# Mutating a minibinder against lipoprotein LppJ

The target is lipoprotein LppJ from Mycobacterium asiaticum, possibly a single domain of it.

Target sequence: MGAIFVSVDRLHATPADALSRADNVSDEQSRAQAVGAAGRVVDVAGLRPTTAGYLLMSCGGHEDPPYQGAIHLTFALPTEQRADTYFQTVAAALRSDGWIEGLPPGGHAYGSTLSKDGVTVILYRHDDNPGLGVLRLYGECRNTNDHRNDATGWVDVTSQVGLGR

Starting binder: GEREAIEALAKISGRVSYIANKLLHGKVASLKEAREFKEELKELRQQLIEIKKMNVESLELHYLILADDISFALDNIDAYEKYIEENQ

Structure prediction before any mutation:
């Protein structure tokens, strides 16, 4: 009896998720997920982006399918606040927007890692420019189109993730 | 030329992403493997420096991001080593 009522509630939460988890997504869907999520993070955390690049990235790093959308974004750090305190503020804002902080058991990453709806973000201070933070974003690993022999590179998407978009 | 630079950058990017992915998902088998990856990343950094000398203007964003990719992967290895030391 309880399963019937619980199932109804979960159906309202899952139909779009189930569709978005289809076996394959297009290149444009991978990009839309990554750019859209990056823009949401910028808005929620009040980041001040300086650069943003997009790449359709192999999930395993061998240039083989499947692929995920990936964002590399730099943002300005406030000059009057400690960077570690600022990153804690950013992480708190994301947690309030439903992001879950942490890595899977056994995972290790430099910086703060958060995830939501299959999207992972990692936040850290830029090694070579102490006035900048870096946000790395990885979309869902569901794009099975074959790009092994494409000589693709990072595409500038700075205007697509900025404040007020 | 530009084609050669793009192909070389893509190869470096693939290896760096592979190493970073293994670290992120806890799939590095040992400190020995992590240290081998560290040495590989240093070699890839040198290769990137050589490719940048080709001065292909259209690839400046690629150079910028890939340099950070390598630094980030090296930072991830440092984090892995620290984790292992603290949990032994």
């Amino acid at each position: 009896m309880g399963a019937i009522f619980v199932s109804v509630d979960r159906l309202h939460a899952t139909p779009a998720d189930a569709l978005s988890r289809a076996d394959n997504v297009s290149d444009e869907q991978s990009r839309a997920q990554a750019v859209g999520a990056a823009g949401r993070v910028v808005d929620v955390a009040g980041l001040r982006p300086t650069t943003a690049g997009y790449l359709l990235m192999s999930c395993g790093g061998h240039e083989d399918p499947p692929y995920q959308g990936a964002i590399h974004l730099t943002f300005a750090l406030p000059t009057e606040q400690r960077a570690d305190t600022y990153f804690q503020t950013v992480a708190a804002a994301l947690r309030s927007d439903g992001w879950i902080e942490g890595l899977p058991p056994g995972g290790h990453a430099y910086g703060s890692t958060l995830s939501k709806d299959g999207v992972t973000v990692i936040l850290y201070r830029h090694d070579d420019n102490p006035g900048l933070g870096v946000l790395r974003l990885y979309g869902e690993c569901r794009n099975t189109n074959d790009h092994r022999n494409d000589a693709t590179g990072w595409v500038d998407v700075t205007s697509q993730v900025g404040l007020g978009r | 030329g530009e084609r050669e630079a793009i192909e070389a950058l893509a190869k470096i990017s693939g290896r760096v992403s592979y190493i970073a992915n293994k670290l992120l998902h806890g799939k590095v088998a040992s400190l020995k493997e992590a240290r081998e990856f560290k040495e590989e990343l240093k070699e890839l950094r040198q290769q990137l420096i050589e490719i940048k000398k080709m001065n292909v203007e259209s690839l400046e964003l690629h150079y910028l991001i890939l340099a950070d990719d390598i630094s980030f992967a090296l930072d991830n290895i440092d984090a892995y080593e620290k984790y292992i030391e603290e949990n032994q």

Every structure and every change in binding described here comes from computation, and none has been measured.

## Y18R+D68Y

What happens when the binder trades a tyrosine for arginine in helix 1, and an aspartate for tyrosine in helix 3? Predicted binding is much weaker, and the starting design remains the incumbent.

Binder Y18 rests against the target's H62, while binder D68 hydrogen-bonds to the target's H72 and Y124 and forms a salt bridge with its R136. The variant cannot be placed reliably, so its contacts are unknown. A bulky, neutral ring cannot replace that salt bridge, though either mutation could be responsible.

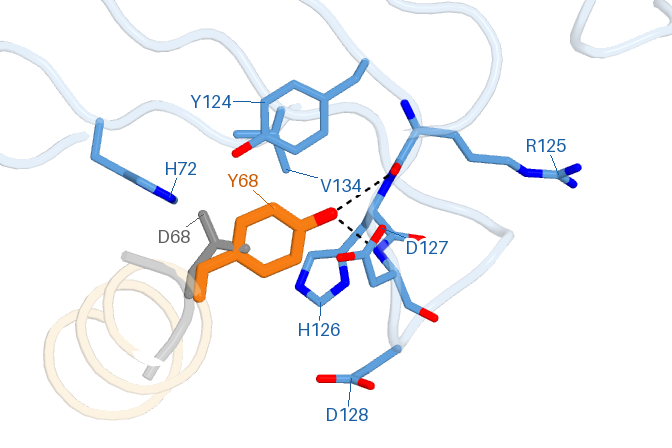
D68Y near target H72, Y124 and H126, with the old side chain gray, the new one orange and target residues blue. Only one of the repeated predictions is pictured each time, with dashes for its possible hydrogen bonds; the text counts only contacts that most of the models share.

## L23H+Y83L

How does the binder respond to histidine at 23 in helix 1 and leucine at 83 in helix 3? Predicted binding weakens, so both are dropped.

Binder Y83 lies against the target's H108, which binder L23 grazes. Neither replacement keeps a steady contact. The binder shifts, bringing its F72 onto target P105 and H108 but losing contacts with target Y110 and W154. The new arrangement apparently does not repay those losses.

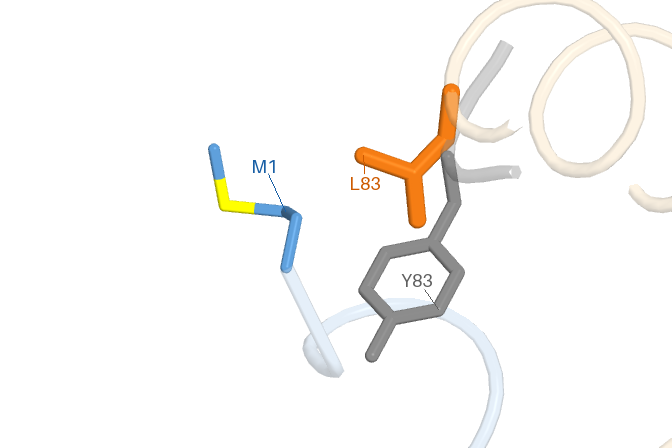
Y83L, with the old binder laid onto the new pose and target M1 drawn.

## N21G+D68V

Suppose binder position 21 becomes glycine and 68 becomes valine: what follows? The variant is predicted to bind far more weakly and is discarded.

Binder N21, in helix 1, hydrogen-bonds to the backbone of target C59. Glycine has no side chain to do that, and valine cannot reproduce the polar bonds of binder D68. Both are also poor helix formers. No trustworthy pose emerges, and the two effects cannot be separated.

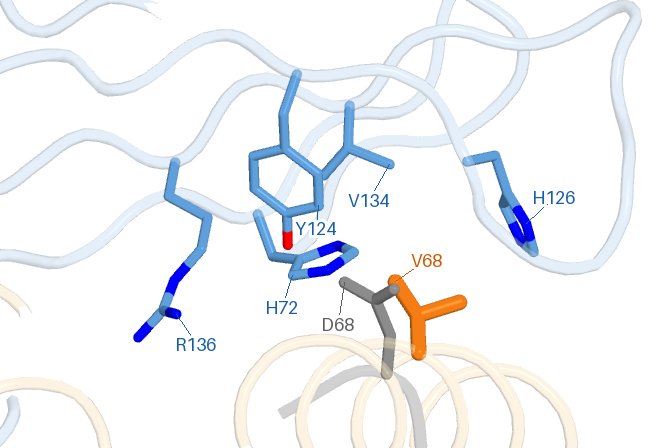
D68V beside target H72, Y124 and R136.

## R15E+M54A

What comes of reversing a charge in helix 1 and trimming a methionine in helix 2? Predicted binding is stronger, and this variant becomes the incumbent.

Binder R15 has no steady partner, whereas E15 lies against the target's H62 and hydrogen-bonds to it. Binder G14 gains a backbone hydrogen bond to that same residue, and binder E7 reaches target A151, although binder L61 leaves target W154. Position 54 makes no lasting contact either way. A better hold on the H62 loop is the likely explanation, but R15E is not tested alone.

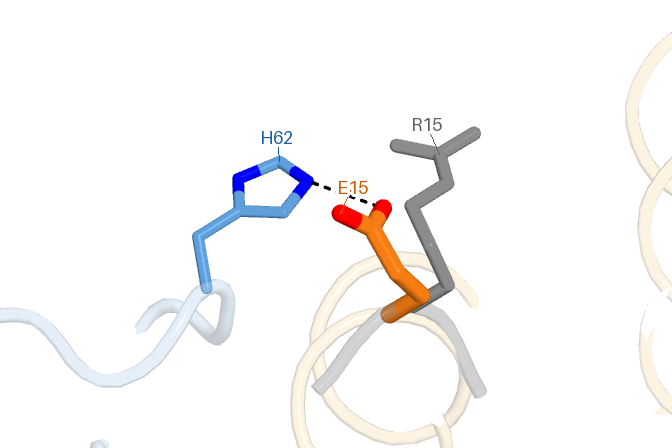
R15E beside target H62.

## I65L+F72G

What if helix 3 takes leucine at 65 and glycine at 72? Predicted binding falls sharply, and the incumbent stays.

Binder I65 sits against the target's H72 and W154, and binder F72 covers the target's Y110, I122, Y124 and R136. No dependable pose is found for the variant. Leucine preserves size and hydrophobicity, whereas glycine removes a whole ring and loosens the helix, making F72G the likelier cause.

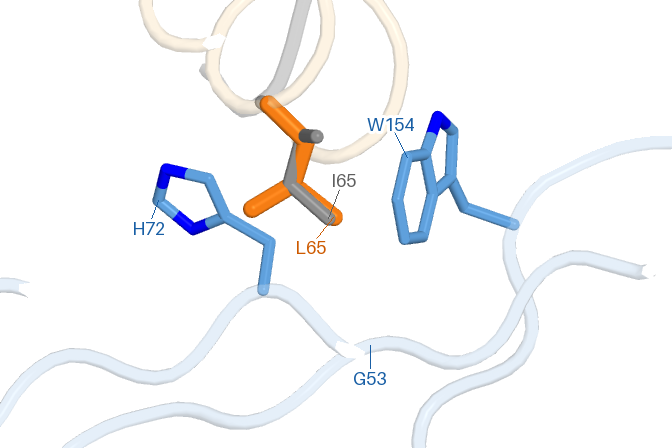
I65L near target G53, H72 and W154.

## L23I+L24V

Does it matter if neighboring leucines in helix 1 become beta-branched? This pair gives weaker predicted binding and is set aside.

In the incumbent, binder L23 makes a backbone hydrogen bond to target H108, and L24 brushes the target's L103, P104, I122 and nearby residues. I23 loses that bond, and both replacements make only glancing contacts. Binder N76 and Y80 also let go of target Y110 and H108. Branching close to the backbone may disturb how this end of the helix sits.

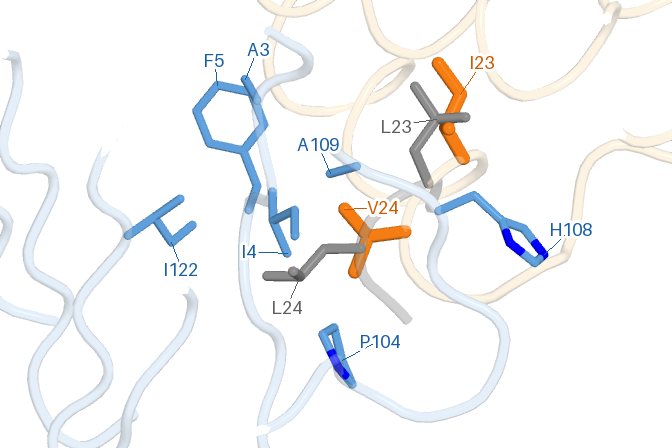
L23I+L24V near target F5, P104, H108 and I122.

## S71K+F72E

How do adjacent, opposite charges fare in helix 3? Predicted binding is far weaker, so neither is kept.

Binder S71 only skims the target's D127, and K71 forms a salt bridge with it. E72, however, keeps only target Y124 from the patch that phenylalanine covers, and puts a negative charge near that same D127. Lost packing and charge repulsion probably outweigh the new bridge.

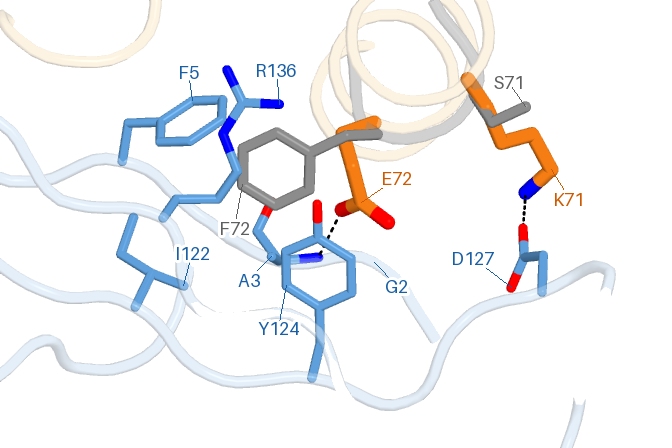
S71K+F72E near target Y124, D127 and R136.

## L23N+F72V

What about asparagine at binder position 23, together with valine at 72? Modelled binding is much weaker, leaving the incumbent in place.

Binder N23 loses the backbone bond to target H108. V72 touches target Y124 but no longer reaches Y110, I122 or R136. Hydrophobicity alone seems insufficient at 72, where a broad ring spans more surface, though L23N may share the cost.

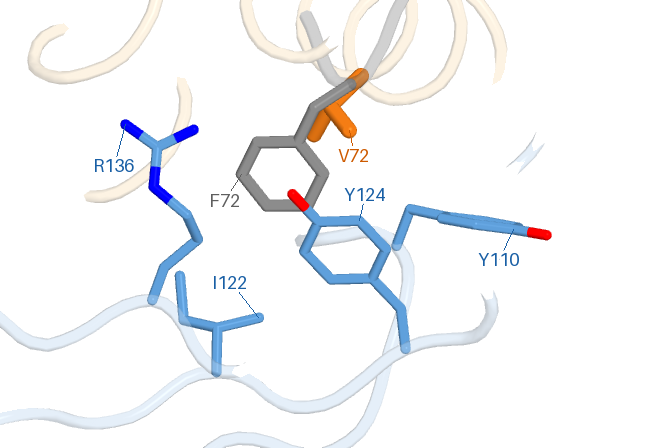
F72V with target Y110, I122, Y124 and R136.

## Y18W+I65M

What do a larger ring at 18 and a more flexible side chain at 65 do? The prediction is weaker binding, and the variant is not carried forward.

Binder Y18 contacts target G61 and H62, while W18 lies over G60 and G61, and binder G14 loses its bond to target H62. M65 keeps isoleucine's partners, target H72 and W154, yet nearby binder D68 disengages from target Y124. Extra packing by binder L24 and L61 evidently fails to offset the lost hydrogen bonds.

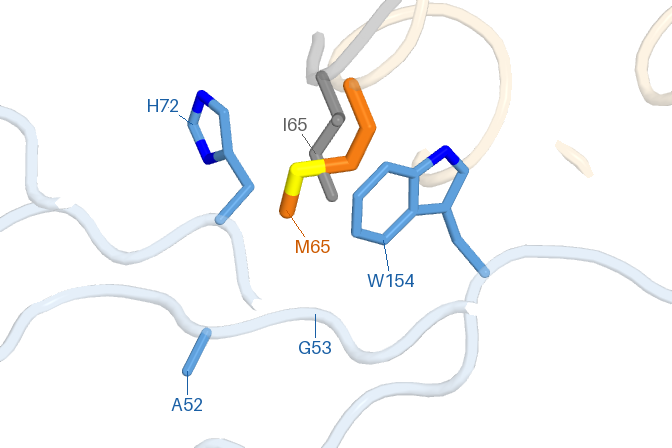
I65M near target H72 and W154.

## D68M+D75K

What happens when two helix 3 aspartates give way to methionine and lysine? Predicted binding weakens, and the incumbent holds.

Binder K75 stays on target Y110 and turns a like-charge encounter with target D127 into a salt bridge. M68 lies against the target's H72 and H126 but gives up aspartate's hydrogen bonds and its bridge to target R136. That polar network seems the more valuable, although K75 by itself remains untested.

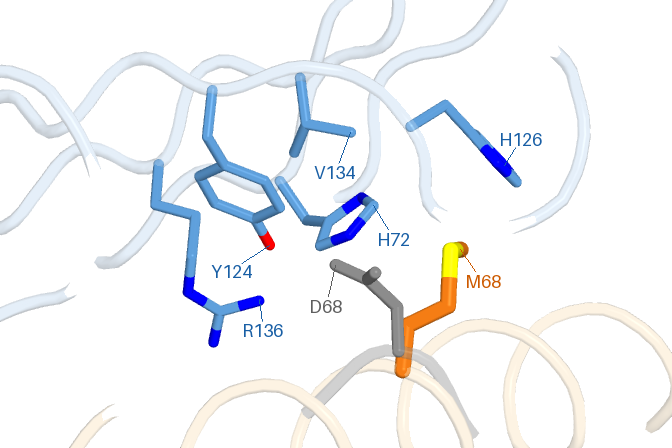
D68M among target H72, Y124, H126 and R136.

## N21L+L59A

How does leucine at 21 in helix 1 fare alongside alanine at 59 in a binder loop? Predicted binding strengthens, making this the new incumbent.

Binder L21 gives up asparagine's hydrogen bond to the backbone of target C59 and settles against target Y138. Binder L24 now also packs against the target's P104, I122 and Y138. Position 59 has no steady contact before or after. The gain plausibly comes from a hydrophobic patch forming around target Y138, though the mutations are only tested together.

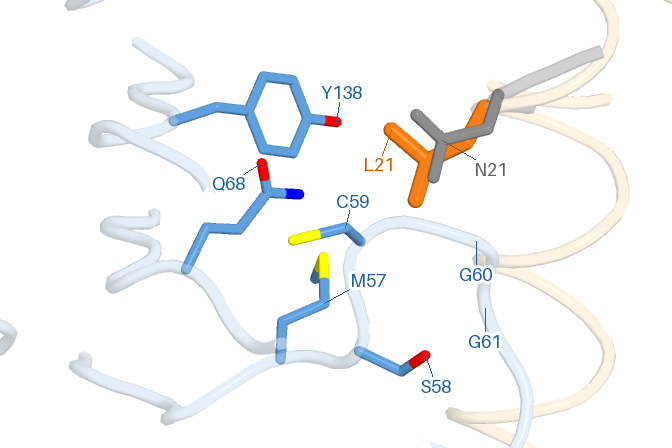
N21L near target M57, C59 and Y138.

## K52Q+L74Q

What do glutamines at 52 in helix 2 and 74 in helix 3 bring? Predicted binding is stronger, and both pass into the incumbent.

Neither position contacts the target steadily, before or after, but the pose moves. Binder L9 gains target W154, and binder A10 gains target L55 and G153. Meanwhile binder G14 and Y18 leave target H62, and binder L24 leaves target P104. The effect appears indirect, and the contacts do not reveal why these mutations move the binder.

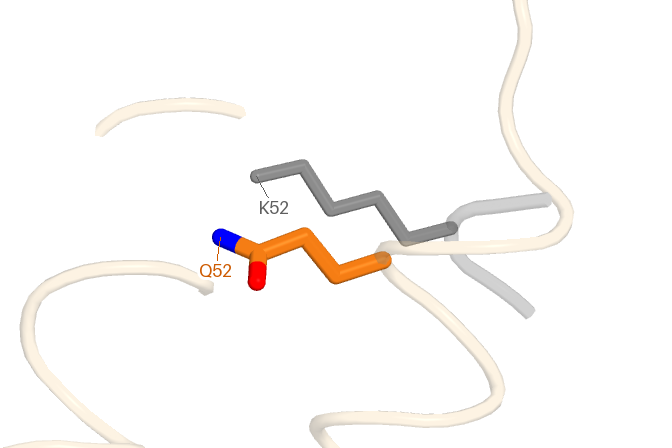
K52Q, with the old binder laid onto the new pose and no target residue close enough to draw.

## L24I+E40R

What results from isoleucine at 24 in helix 1, paired with a charge reversal at 40 in helix 2? The variant is expected to bind more weakly and is dropped.

Binder L24 rests on target T113 and I122. I24 keeps I122, trades T113 for Y138 and makes a backbone bond to target H108. Position 40 has no steady partner in either form. The pose shifts, restoring contacts with target H62 but undoing those just gained by binder L9 and A10, which suggests that their packing matters.

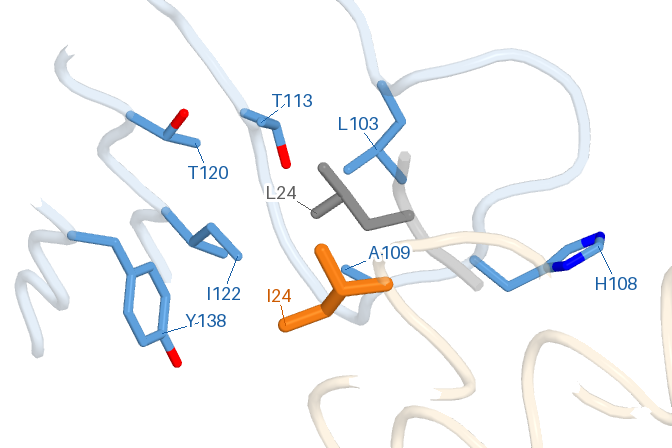
L24I near target H108, T113, I122 and Y138.

## S13P+L61A

What if proline enters helix 1 at 13 while alanine takes position 61 in helix 3? Predicted binding drops steeply, and the incumbent is unchanged.

Binder S13 lies against target W154 and hydrogen-bonds to it, whereas P13 merely grazes target M57. Binder L61 contacts target A52, G53 and D156, but alanine holds none of them. Binder E7, L9 and A10 lose contacts too. Proline probably distorts the helix, while alanine leaves a gap in the same region.

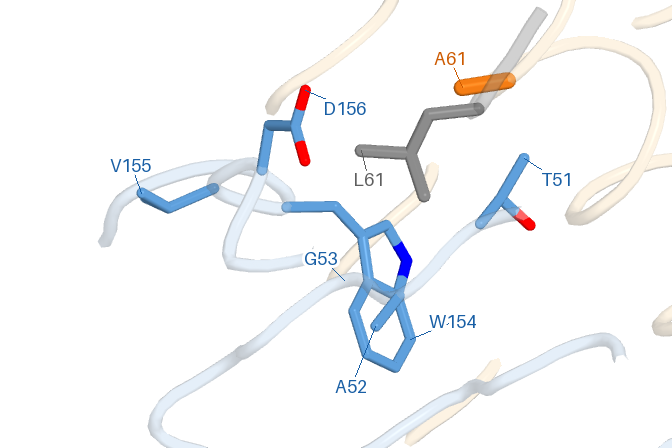
L61A near target A52, G53 and D156.

## L21V+F72Y

What is the effect of shortening binder position 21 and adding a hydroxyl at 72? Predicted binding is essentially unchanged, so the incumbent stays.

Binder V21 contacts target Y138 as leucine does, and Y72 lies against target Y124 and R136 as phenylalanine does. Both preserve the character of the side chain, which probably explains the tolerance.

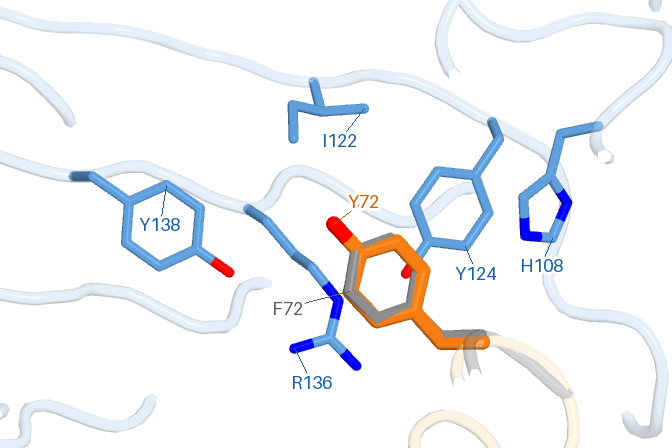
F72Y near target I122, Y124 and R136.

## What LppJ wants from a binder

The best design carries R15E+N21L+K52Q+M54A+L59A+L74Q. Its interface is modelled with confidence, and its predicted binding is much stronger than that of the starting design.

Final binder: GEREAIEALAKISGEVSYIALKLLHGKVASLKEAREFKEELKELRQQLIEIQKANVESAELHYLILADDISFAQDNIDAYEKYIEENQ

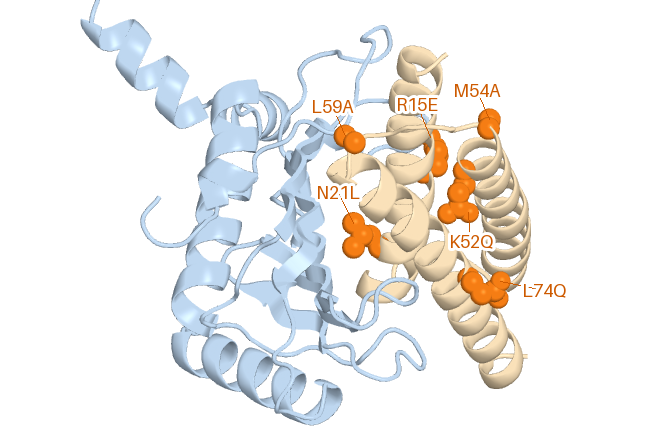
The final complex, with the target pale blue, the binder pale orange and side chains that differ from the start as orange spheres.

On binder helix 3, the predictions favor aspartate at 68, bonded to the target's H72, Y124 and R136, with binder D69 also pairing with R136. They favor an aromatic ring at 72, either phenylalanine or tyrosine, over target Y124 and R136. Binder L61 and I65 supply hydrophobic bulk, the first against target A52 and G53 and the second against target H72 and W154.

On binder helix 1, they favor L9 and S13 against target W154, with A10 against target L55 and G153. Glutamate at 15 and tyrosine at 18 engage the target loop from C59 to H62. Position 21 suits leucine or valine against target Y138, and 24 suits leucine against target T113 and I122.

Since every mutation comes paired, the warnings are inferences. The predictions argue against removing the acid at 68 or the ring at 72, even alongside a new salt bridge to target D127. They also disfavor proline or glycine in the contacting helices, beta-branching at 24 and trimming 61.